The target is N-acetylmuramoyl-L-alanine amidase.

Target sequence: MIPEKFSESKIISRLEWDAIPVPIGKPYFPHVPNKVIIHHYGFPSDKPNLKISKSFKGHASIRELQRDDIKELGLIDIKFHYIISPTGAIYEGRPSQYIGKHIPGYDNGAIGVLVYGNYNVEPLTFVVKEAIVWLLLHLRYKHGIELPKYLYGHCCKALTTCPGYNLNAYIQKLKAGRP

Starting binder: MRFSKRERKFLRFIAEQLKKNGLDVERSDFSPEEIFEKNGGSKEALKKAIKEEFRKRKFPSLDEEKLDKFLKR

Structure prediction before any mutation:
């Protein structure tokens, strides 16, 4: 049983942010979660130093992510399982028992977490750090994932700068601080 | 990586072409987004990868003239 302080009720649900429902006849595919991959929102290719966190507009930004993944990438749903906002809020994306679409070749078993911002240039604030740790504990209880042992940045599995310098450095600190 | 308005239109066109040829992007490791990101947003690199993938899969529905026009400024 998940302790109340790490319960699903602390996560902003798909219903609350008005997610587009998955089309009838196009089911998710199940998996057994065993690792967590951290991504950042990133930046436009022509503006690598753009600070993104100030552009966050709450539920509307999450709906935009879902719409883009469905309409522009041809997916059935938002590709990440969780989104952490610049204010430290945690949003439910694709349900965590189903395969995401955030790390080609490695999606099976991988919980995808998007931290909203450009963490090549933006600092990682206390409220975002707190939300990351909270979510890792939640996932440890929910799926039995051994964390932070099986916690990775996207760059560990693909040739990318994601999740950005500042966020990747924090991930390494979390992994190193485990006795 | 975040895409510009023009980049999003290009990716939507690619997704439509893949769908038209019956590729289920949910079950495929072929990812136009990942190719684009890996290559620093290079439309030329993505174009080459798409053409090669269509050729390998023998997909008949790639409109190469329209693809090339999407890559022009």
């Amino acid at each position: 049983m998940i302790p109340e302080k790490f319960s699903e009720s602390k996560i902003i649900s798909r219903l609350e942010w008005d997610a587009i429902p998955v089309p009838i006849g196009k089911p998710y595919f199940p998996h057994v979660p065993n690792k967590v991959i951290i991504h950042h929102y990133g930046f436009p290719s022509d503006k690598p130093n753009l600070k993104i966190s100030k552009s966050f507009k709450g539920h509307a930004s999450i709906r935009e992510l879902q719409r883009d993944d469905i309409k522009e990438l041809g997916l059935i749903d938002i590709k990440f399982h969780y989104i952490i906002s610049p204010t430290g809020a945690i949003y439910e994306g694709r349900p965590s028992q189903y395969i995401g679409k955030h790390i080609p070749g490695y999606d099976n078993g991988a919980i995808g977490v998007l931290v909203y911002g450009n963490y090549n240039v933006e600092p990682l604030t206390f409220v975002v750090k707190e939300a990351i740790v909270w979510l890792l504990l939640h996932l440890r209880y929910k799926h039995g994932i051994e964390l932070p042992k099986y916690l990775y940045g996207h760059c560990c599995k693909a040739l990318t700068t994601c999740p950005g310098y500042n966020l990747n450095a924090y991930i390494q600190k979390l992994k190193a601080g485990r006795p | 990586m975040r895409f510009s308005k023009r980049e999003r239109k290009f990716l939507r066109f690619i997704a439509e072409q893949l769908k038209k040829n019956g590729l289920d992007v949910e079950r495929s490791d072929f990812s136009p987004e990942e190719i684009f990101e890996k290559n620093g947003g290079s439309k030329e690199a993505l174009k080459k990868a798409i053409k090669e993938e269509f050729r390998k899969r023998k997909f008949p529905s790639l409109d190469e003239e329209k693809l090339d026009k999407f890559l022009k400024r």

All structures and binding changes here were computed from modelled interfaces, not measured.

## Trial 1: E7Y+E26N+E37Y

The binder's Glu7 and Glu37 hydrogen-bonded to target Ser45 and Thr160, respectively. Its Glu26 lay against target Leu75 and Ile76, bonding to the Ile76 backbone and forming a salt bridge with Arg94. The variant was a much poorer predicted binder, with no reliable pose. Removing these carboxylates together left the cause unresolved.

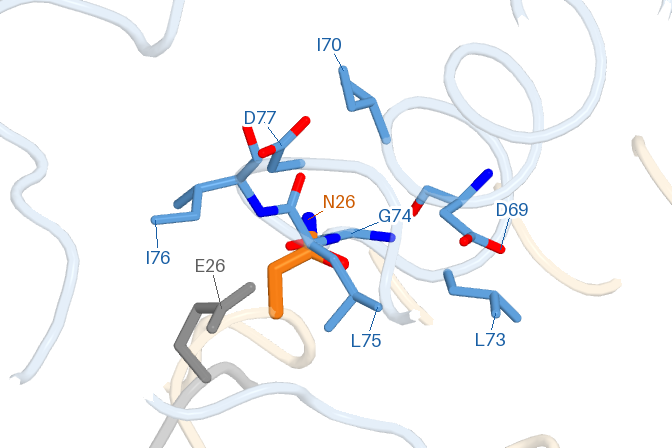
E26N overlaid on the earlier pose near target Leu75 and Ile76, with the old side chain gray, the new orange and target residues blue. Only one of the repeated predictions is pictured each time, with dashes for its possible hydrogen bonds; only those that persist from model to model count as bonds in the text.

## Trial 2: R8K+E26Q

Binder Arg8 formed a salt bridge with target Glu72, as Glu26 did with target Arg94. These substitutions gave a much poorer predicted binder that could not be placed confidently. Lysine preserves charge whereas glutamine does not, so suspicion fell on position 26.

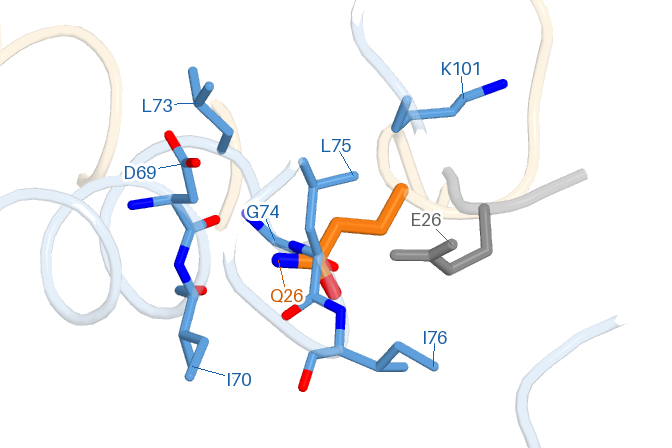
E26Q superimposed on the earlier pose beside target Leu75, Ile76 and Lys101.

## Trial 3: M1E+R12I

Binder Met1 rested on target Phe43 and Ser45, while Arg12 grazed target Lys71 and Glu72. The result was a far poorer predicted binder without a dependable pose. A charge beside the phenylalanine ring, or the loss of one near Glu72, may have been responsible.

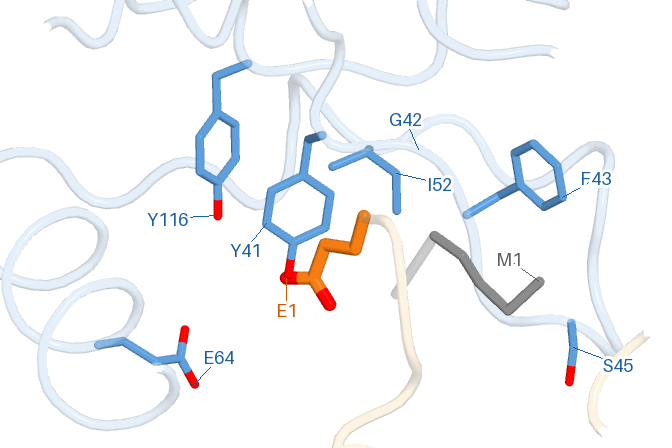
M1E overlaid on the earlier pose near target Phe43 and Ser45.

## Trial 4: L11H+V25K+S31K

Binder Leu11 brushed target Glu72 and Leu73, Val25 met target Gly74 and Leu75, and Ser31 touched target Pro104. This was a poorer predicted binder, its placement uncertain. Polar or charged groups may have suited these largely nonpolar contacts badly.

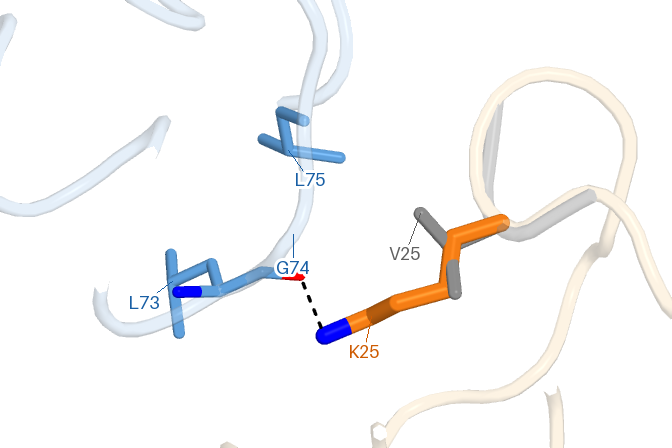
V25K beside target Leu73, Gly74 and Leu75.

## Trial 5: E7D+R8K

In the binder's first helix, Glu7 bonded to target Ser45 and Arg8 paired with target Glu72. Shortening both produced a better predicted binder, which became the current lead.

Asp7 kept the hydrogen bond. Lys8 still leaned on Glu72 but now paired with target Asp68, which binder Arg2 released. The rearranged charges may have helped, though neither substitution was isolated. Tolerance of Lys8 here further implicated E26Q in trial 2.

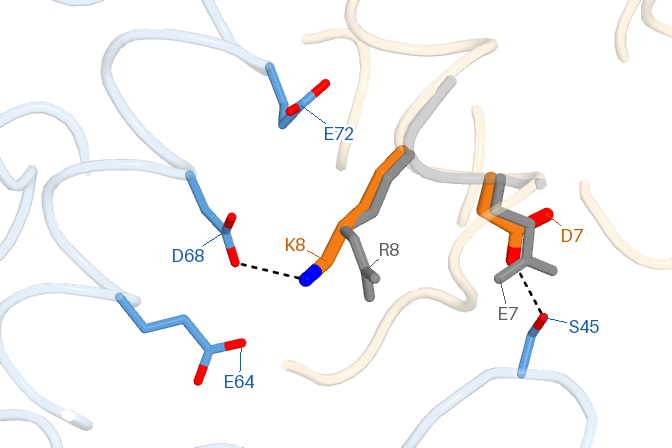
R8K+E7D with target Ser45, Asp68 and Glu72.

## Trial 6: R2E+E26W

Binder Arg2 now lay against target Gly42 and Phe43, near the like charge of Lys79, while Glu26 still held target Ile76 and Arg94. A much poorer predicted binder resulted, with no credible pose. Any relief of repulsion at position 2 was probably outweighed by replacing the Glu26 carboxylate with a bulky indole.

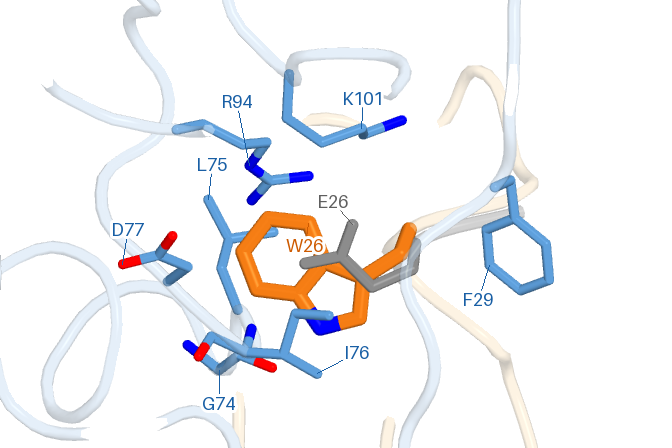
E26W placed on the earlier pose near target Ile76, Arg94 and Lys101.

## Trial 7: V25D+R27L

In the binder's central loop, Val25 contacted target Gly74 and Leu75 and bonded through its backbone to Lys101; Arg27 rested on target Phe29. The pair made a far poorer predicted binder, with no settled pose. As in trial 4, a charge at position 25 was a plausible liability, although R27L could also have contributed.

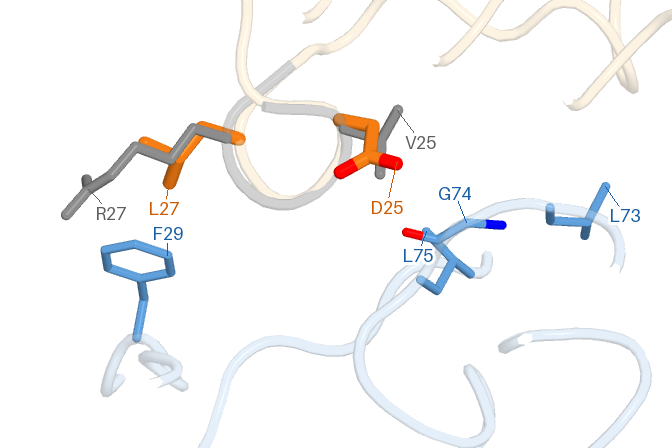
V25D+R27L near target Phe29, Gly74 and Leu75.

## Trial 8: R2Y+A15V+V25Q

Binder Arg2 sat near target Phe43 and Lys79, Ala15 barely reached target Glu72 through Gly74, and Val25 touched target Gly74 and Leu75. This combination was a better predicted binder and became the current lead.

Tyr2 packed against target Tyr41, Phe43, Pro44 and Ile52, with a backbone hydrogen bond to Tyr41. Val15 reached target Leu73, and neutral Gln25 retained the Gly74 and Lys101 contacts. Added nonpolar packing and removal of the repulsion with Lys79 plausibly explained the joint gain.

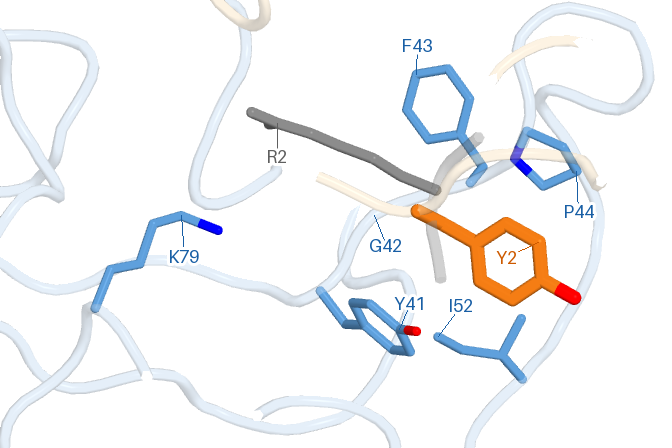
R2Y among target Tyr41, Phe43, Pro44 and Ile52.

## Trial 9: D7Y+R12K

Binder Asp7 now only skimmed target Ser45, while Arg12 formed a salt bridge with target Glu72. Changing them yielded a poorer predicted binder. Tyr7 found no steady partner and Lys12 lost the bridge, suggesting that arginine's reach mattered at position 12.

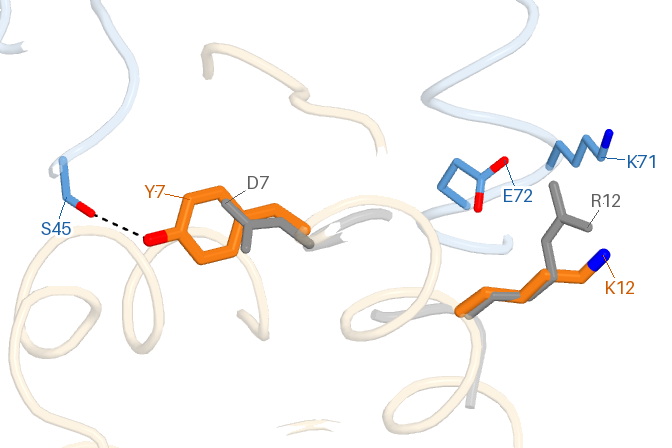
R12K+D7Y near target Ser45, Lys71 and Glu72.

## Trial 10: S28K+E33P+K38M

Binder Ser28 bonded through its backbone to target Lys101, Glu33 touched target Leu73 and paired with Lys79, and Lys38 grazed target Leu159. The variant was a much poorer predicted binder and lacked a trustworthy pose. Proline could have disturbed the second helix while removing a salt bridge, and Lys28 may have repelled Lys101.

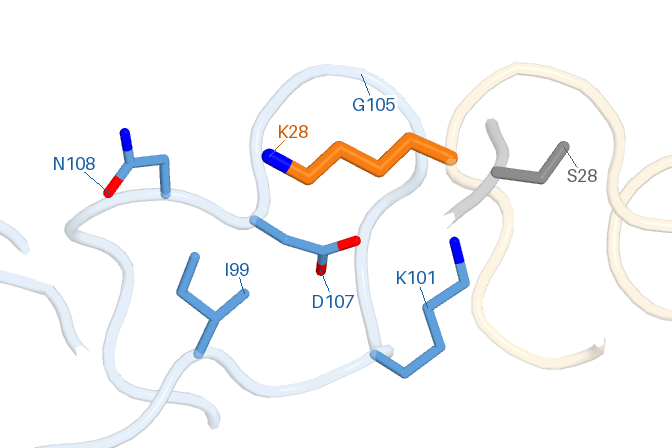
S28K near target Lys101, Gly105 and Asp107.

## Trial 11: M1K+K8R

Binder Met1 lightly touched target Tyr41 and Lys79; Lys8 paired with target Asp68. Here the outcome was a poorer predicted binder. Lys1 made only glancing contacts, and Arg8 stayed against target Glu72 but lost the Asp68 bridge. That was consistent with lysine suiting position 8, though M1K confounded the comparison.

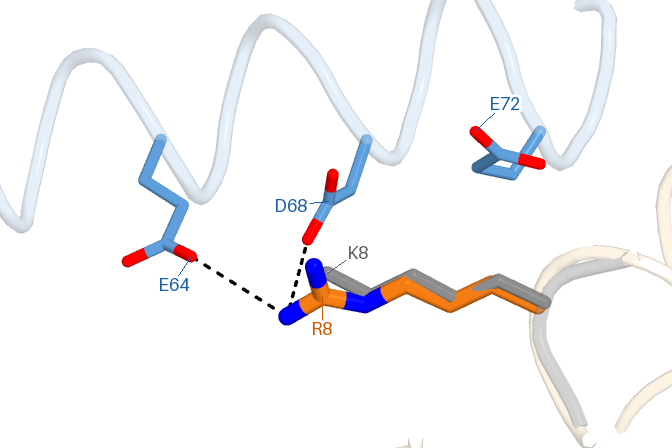
K8R beside target Glu64, Asp68 and Glu72.

## Trial 12: Y2R+R27E+E33I

Binder Tyr2 covered the target patch from Tyr41 to Pro44 and Ile52, Arg27 touched target Phe29, and Glu33 paired with target Lys79. Together the substitutions made a far poorer predicted binder.

Arg2 gained a salt bridge to target Glu64 but left Ile52. Glu27 kept Phe29, while Ile33 kept target Leu73 but could not pair with Lys79. Binder Glu37 also lost target Thr160. The new bridge apparently could not offset these losses.

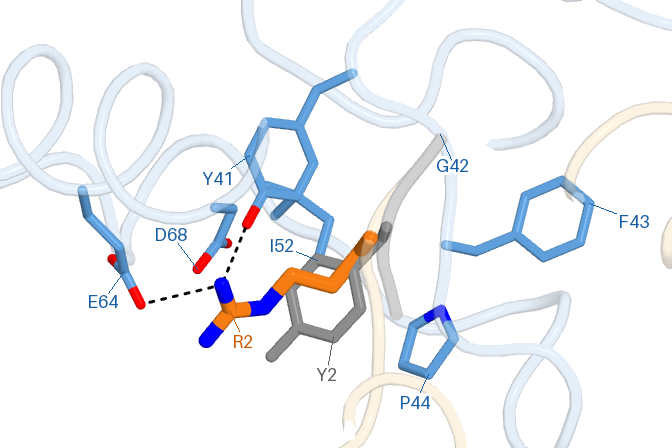
Y2R near target Tyr41, Phe43, Ile52 and Glu64.

## Trial 13: E26D+E37N

Binder Glu26 engaged target Leu75, Ile76 and Arg94, and Glu37 bonded to target Thr160. The shorter pair gave a poorer predicted binder. Asp26 preserved those contacts, supporting the importance of a carboxylate there, but Asn37 had no stable partner. Losing Thr160, along with binder Gln25's bond to target Lys101, may account for the decline.

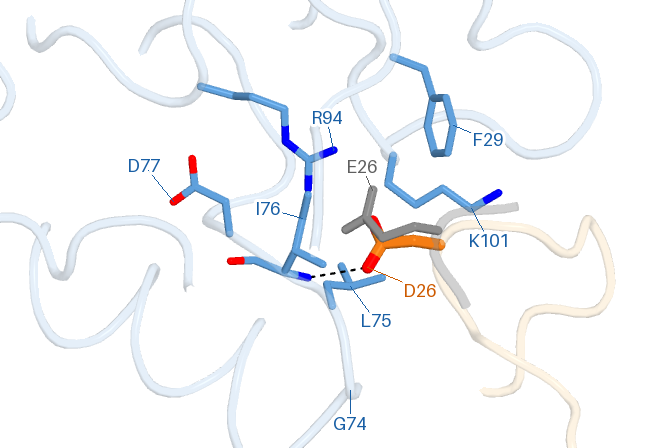
E26D with target Leu75, Ile76 and Arg94.

## Trial 14: E26V+R27K

Binder Glu26 paired with target Arg94, and neighboring Arg27 lay on target Phe29. This was a much poorer predicted binder, for which no convincing pose emerged. Every neutral replacement of Glu26 had now coincided with loss of the pose, though always alongside other substitutions.

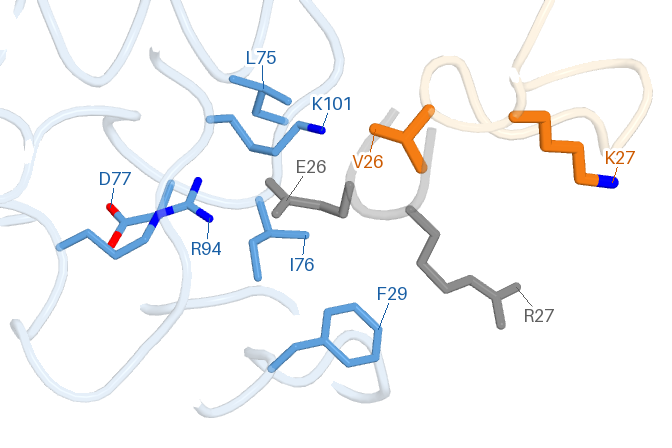
E26V+R27K overlaid on the earlier pose near target Phe29, Ile76 and Arg94.

## Trial 15: Y2P+F36L

Binder Tyr2 packed on target Tyr41, Phe43, Pro44 and Ile52, whereas Phe36 had no steady target contact. The variant was a better predicted binder and took over as the current lead.

Pro2 kept that packing and added target Gly42. Binder Met1 took over the backbone bond to Tyr41 and settled against target Pro44 and Ser45, although some contacts around target Lys101 to Gly105 lapsed. Proline may have stiffened the terminus in a useful shape. Leu36 remained off the interface, so contacts could not reveal its contribution.

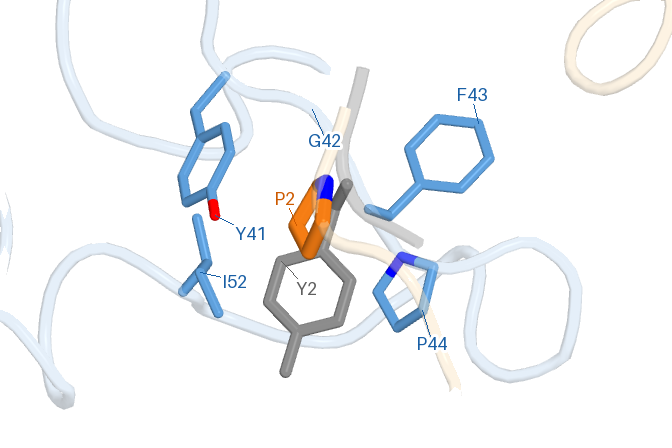
Y2P against target Tyr41, Gly42, Phe43, Pro44 and Ile52.

## Trial 16: P2Y+G41P

Binder Pro2 occupied the patch around target Phe43, while the binder's Gly41, in a loop, had no lasting target contact. A far poorer predicted binder followed. Tyr2 missed target Gly42 and Ile52, and Pro41 only grazed target Ser45. Since tyrosine had been tolerated before, proline may have distorted a loop that needed glycine's flexibility.

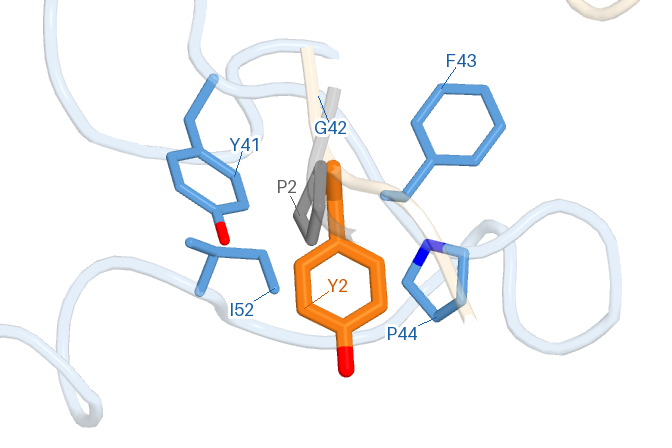
P2Y near target Tyr41, Phe43 and Pro44.

## Trial 17: P2Y+F3R

Binder Pro2 contacted the same patch, and Phe3 packed against target Asp68, Glu72 and Leu73. The variant was neither a clearly better nor a clearly poorer predicted binder, so the current lead stayed.

Tyr2 retained Ile52 this time. Arg3 formed salt bridges with target Asp69 and Glu72 but approached the positive Lys79, and binder Met1 and Arg6 lost hydrogen bonds. Gains and losses seemingly cancelled, which further implicated G41P in trial 16.

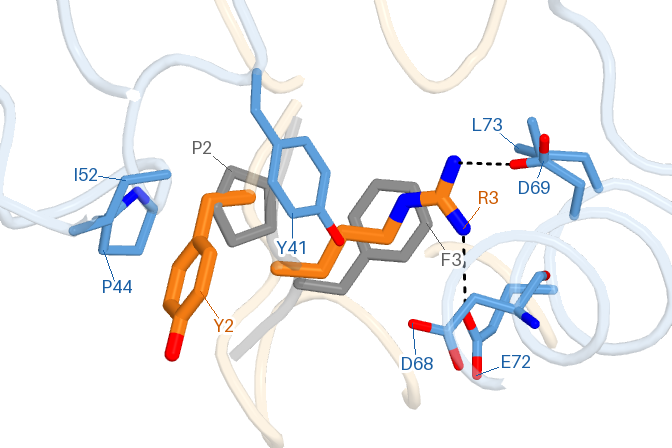
P2Y+F3R with target Tyr41, Ile52, Asp69 and Glu72.

## What the predictions favor

The best design came from trial 15 and carried R2P+E7D+R8K+A15V+V25Q+F36L. It was a far better predicted binder than the start, with a confidently modelled interface.

Final binder: MPFSKRDKKFLRFIVEQLKKNGLDQERSDFSPEEILEKNGGSKEALKKAIKEEFRKRKFPSLDEEKLDKFLKR

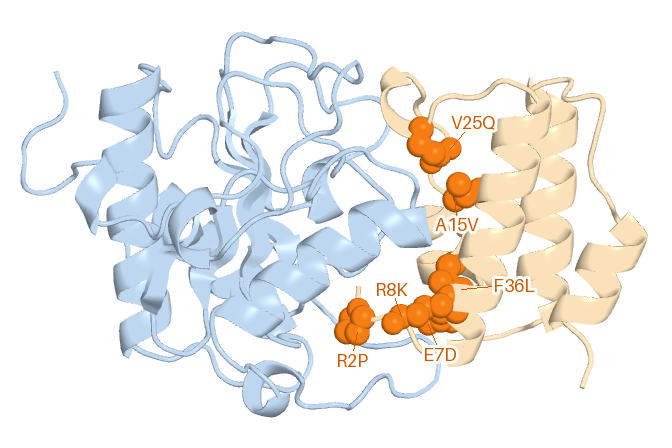
The final complex, with the target pale blue, the binder pale orange and side chains differing from the start as orange spheres.

Because substitutions came in groups, individual preferences remain inferences. The predictions favor a carboxylate at binder position 26, facing target Ile76 and Arg94, with Glu33 for target Lys79 and Glu37 for target Thr160. They favor proline or tyrosine at position 2, beside Met1, to cover the target's Tyr41 to Pro44 stretch and Ile52. Along the binder's first helix, Asp7 suits target Ser45, Lys8 and Arg12 complement target Asp68 and Glu72, and Leu11 and Val15 supply nonpolar contact with target Leu73.

The binder changes to avoid are neutralizing position 26, placing charges at positions 1 or 25, giving up the acids at 33 and 37, and putting proline at 33 or 41.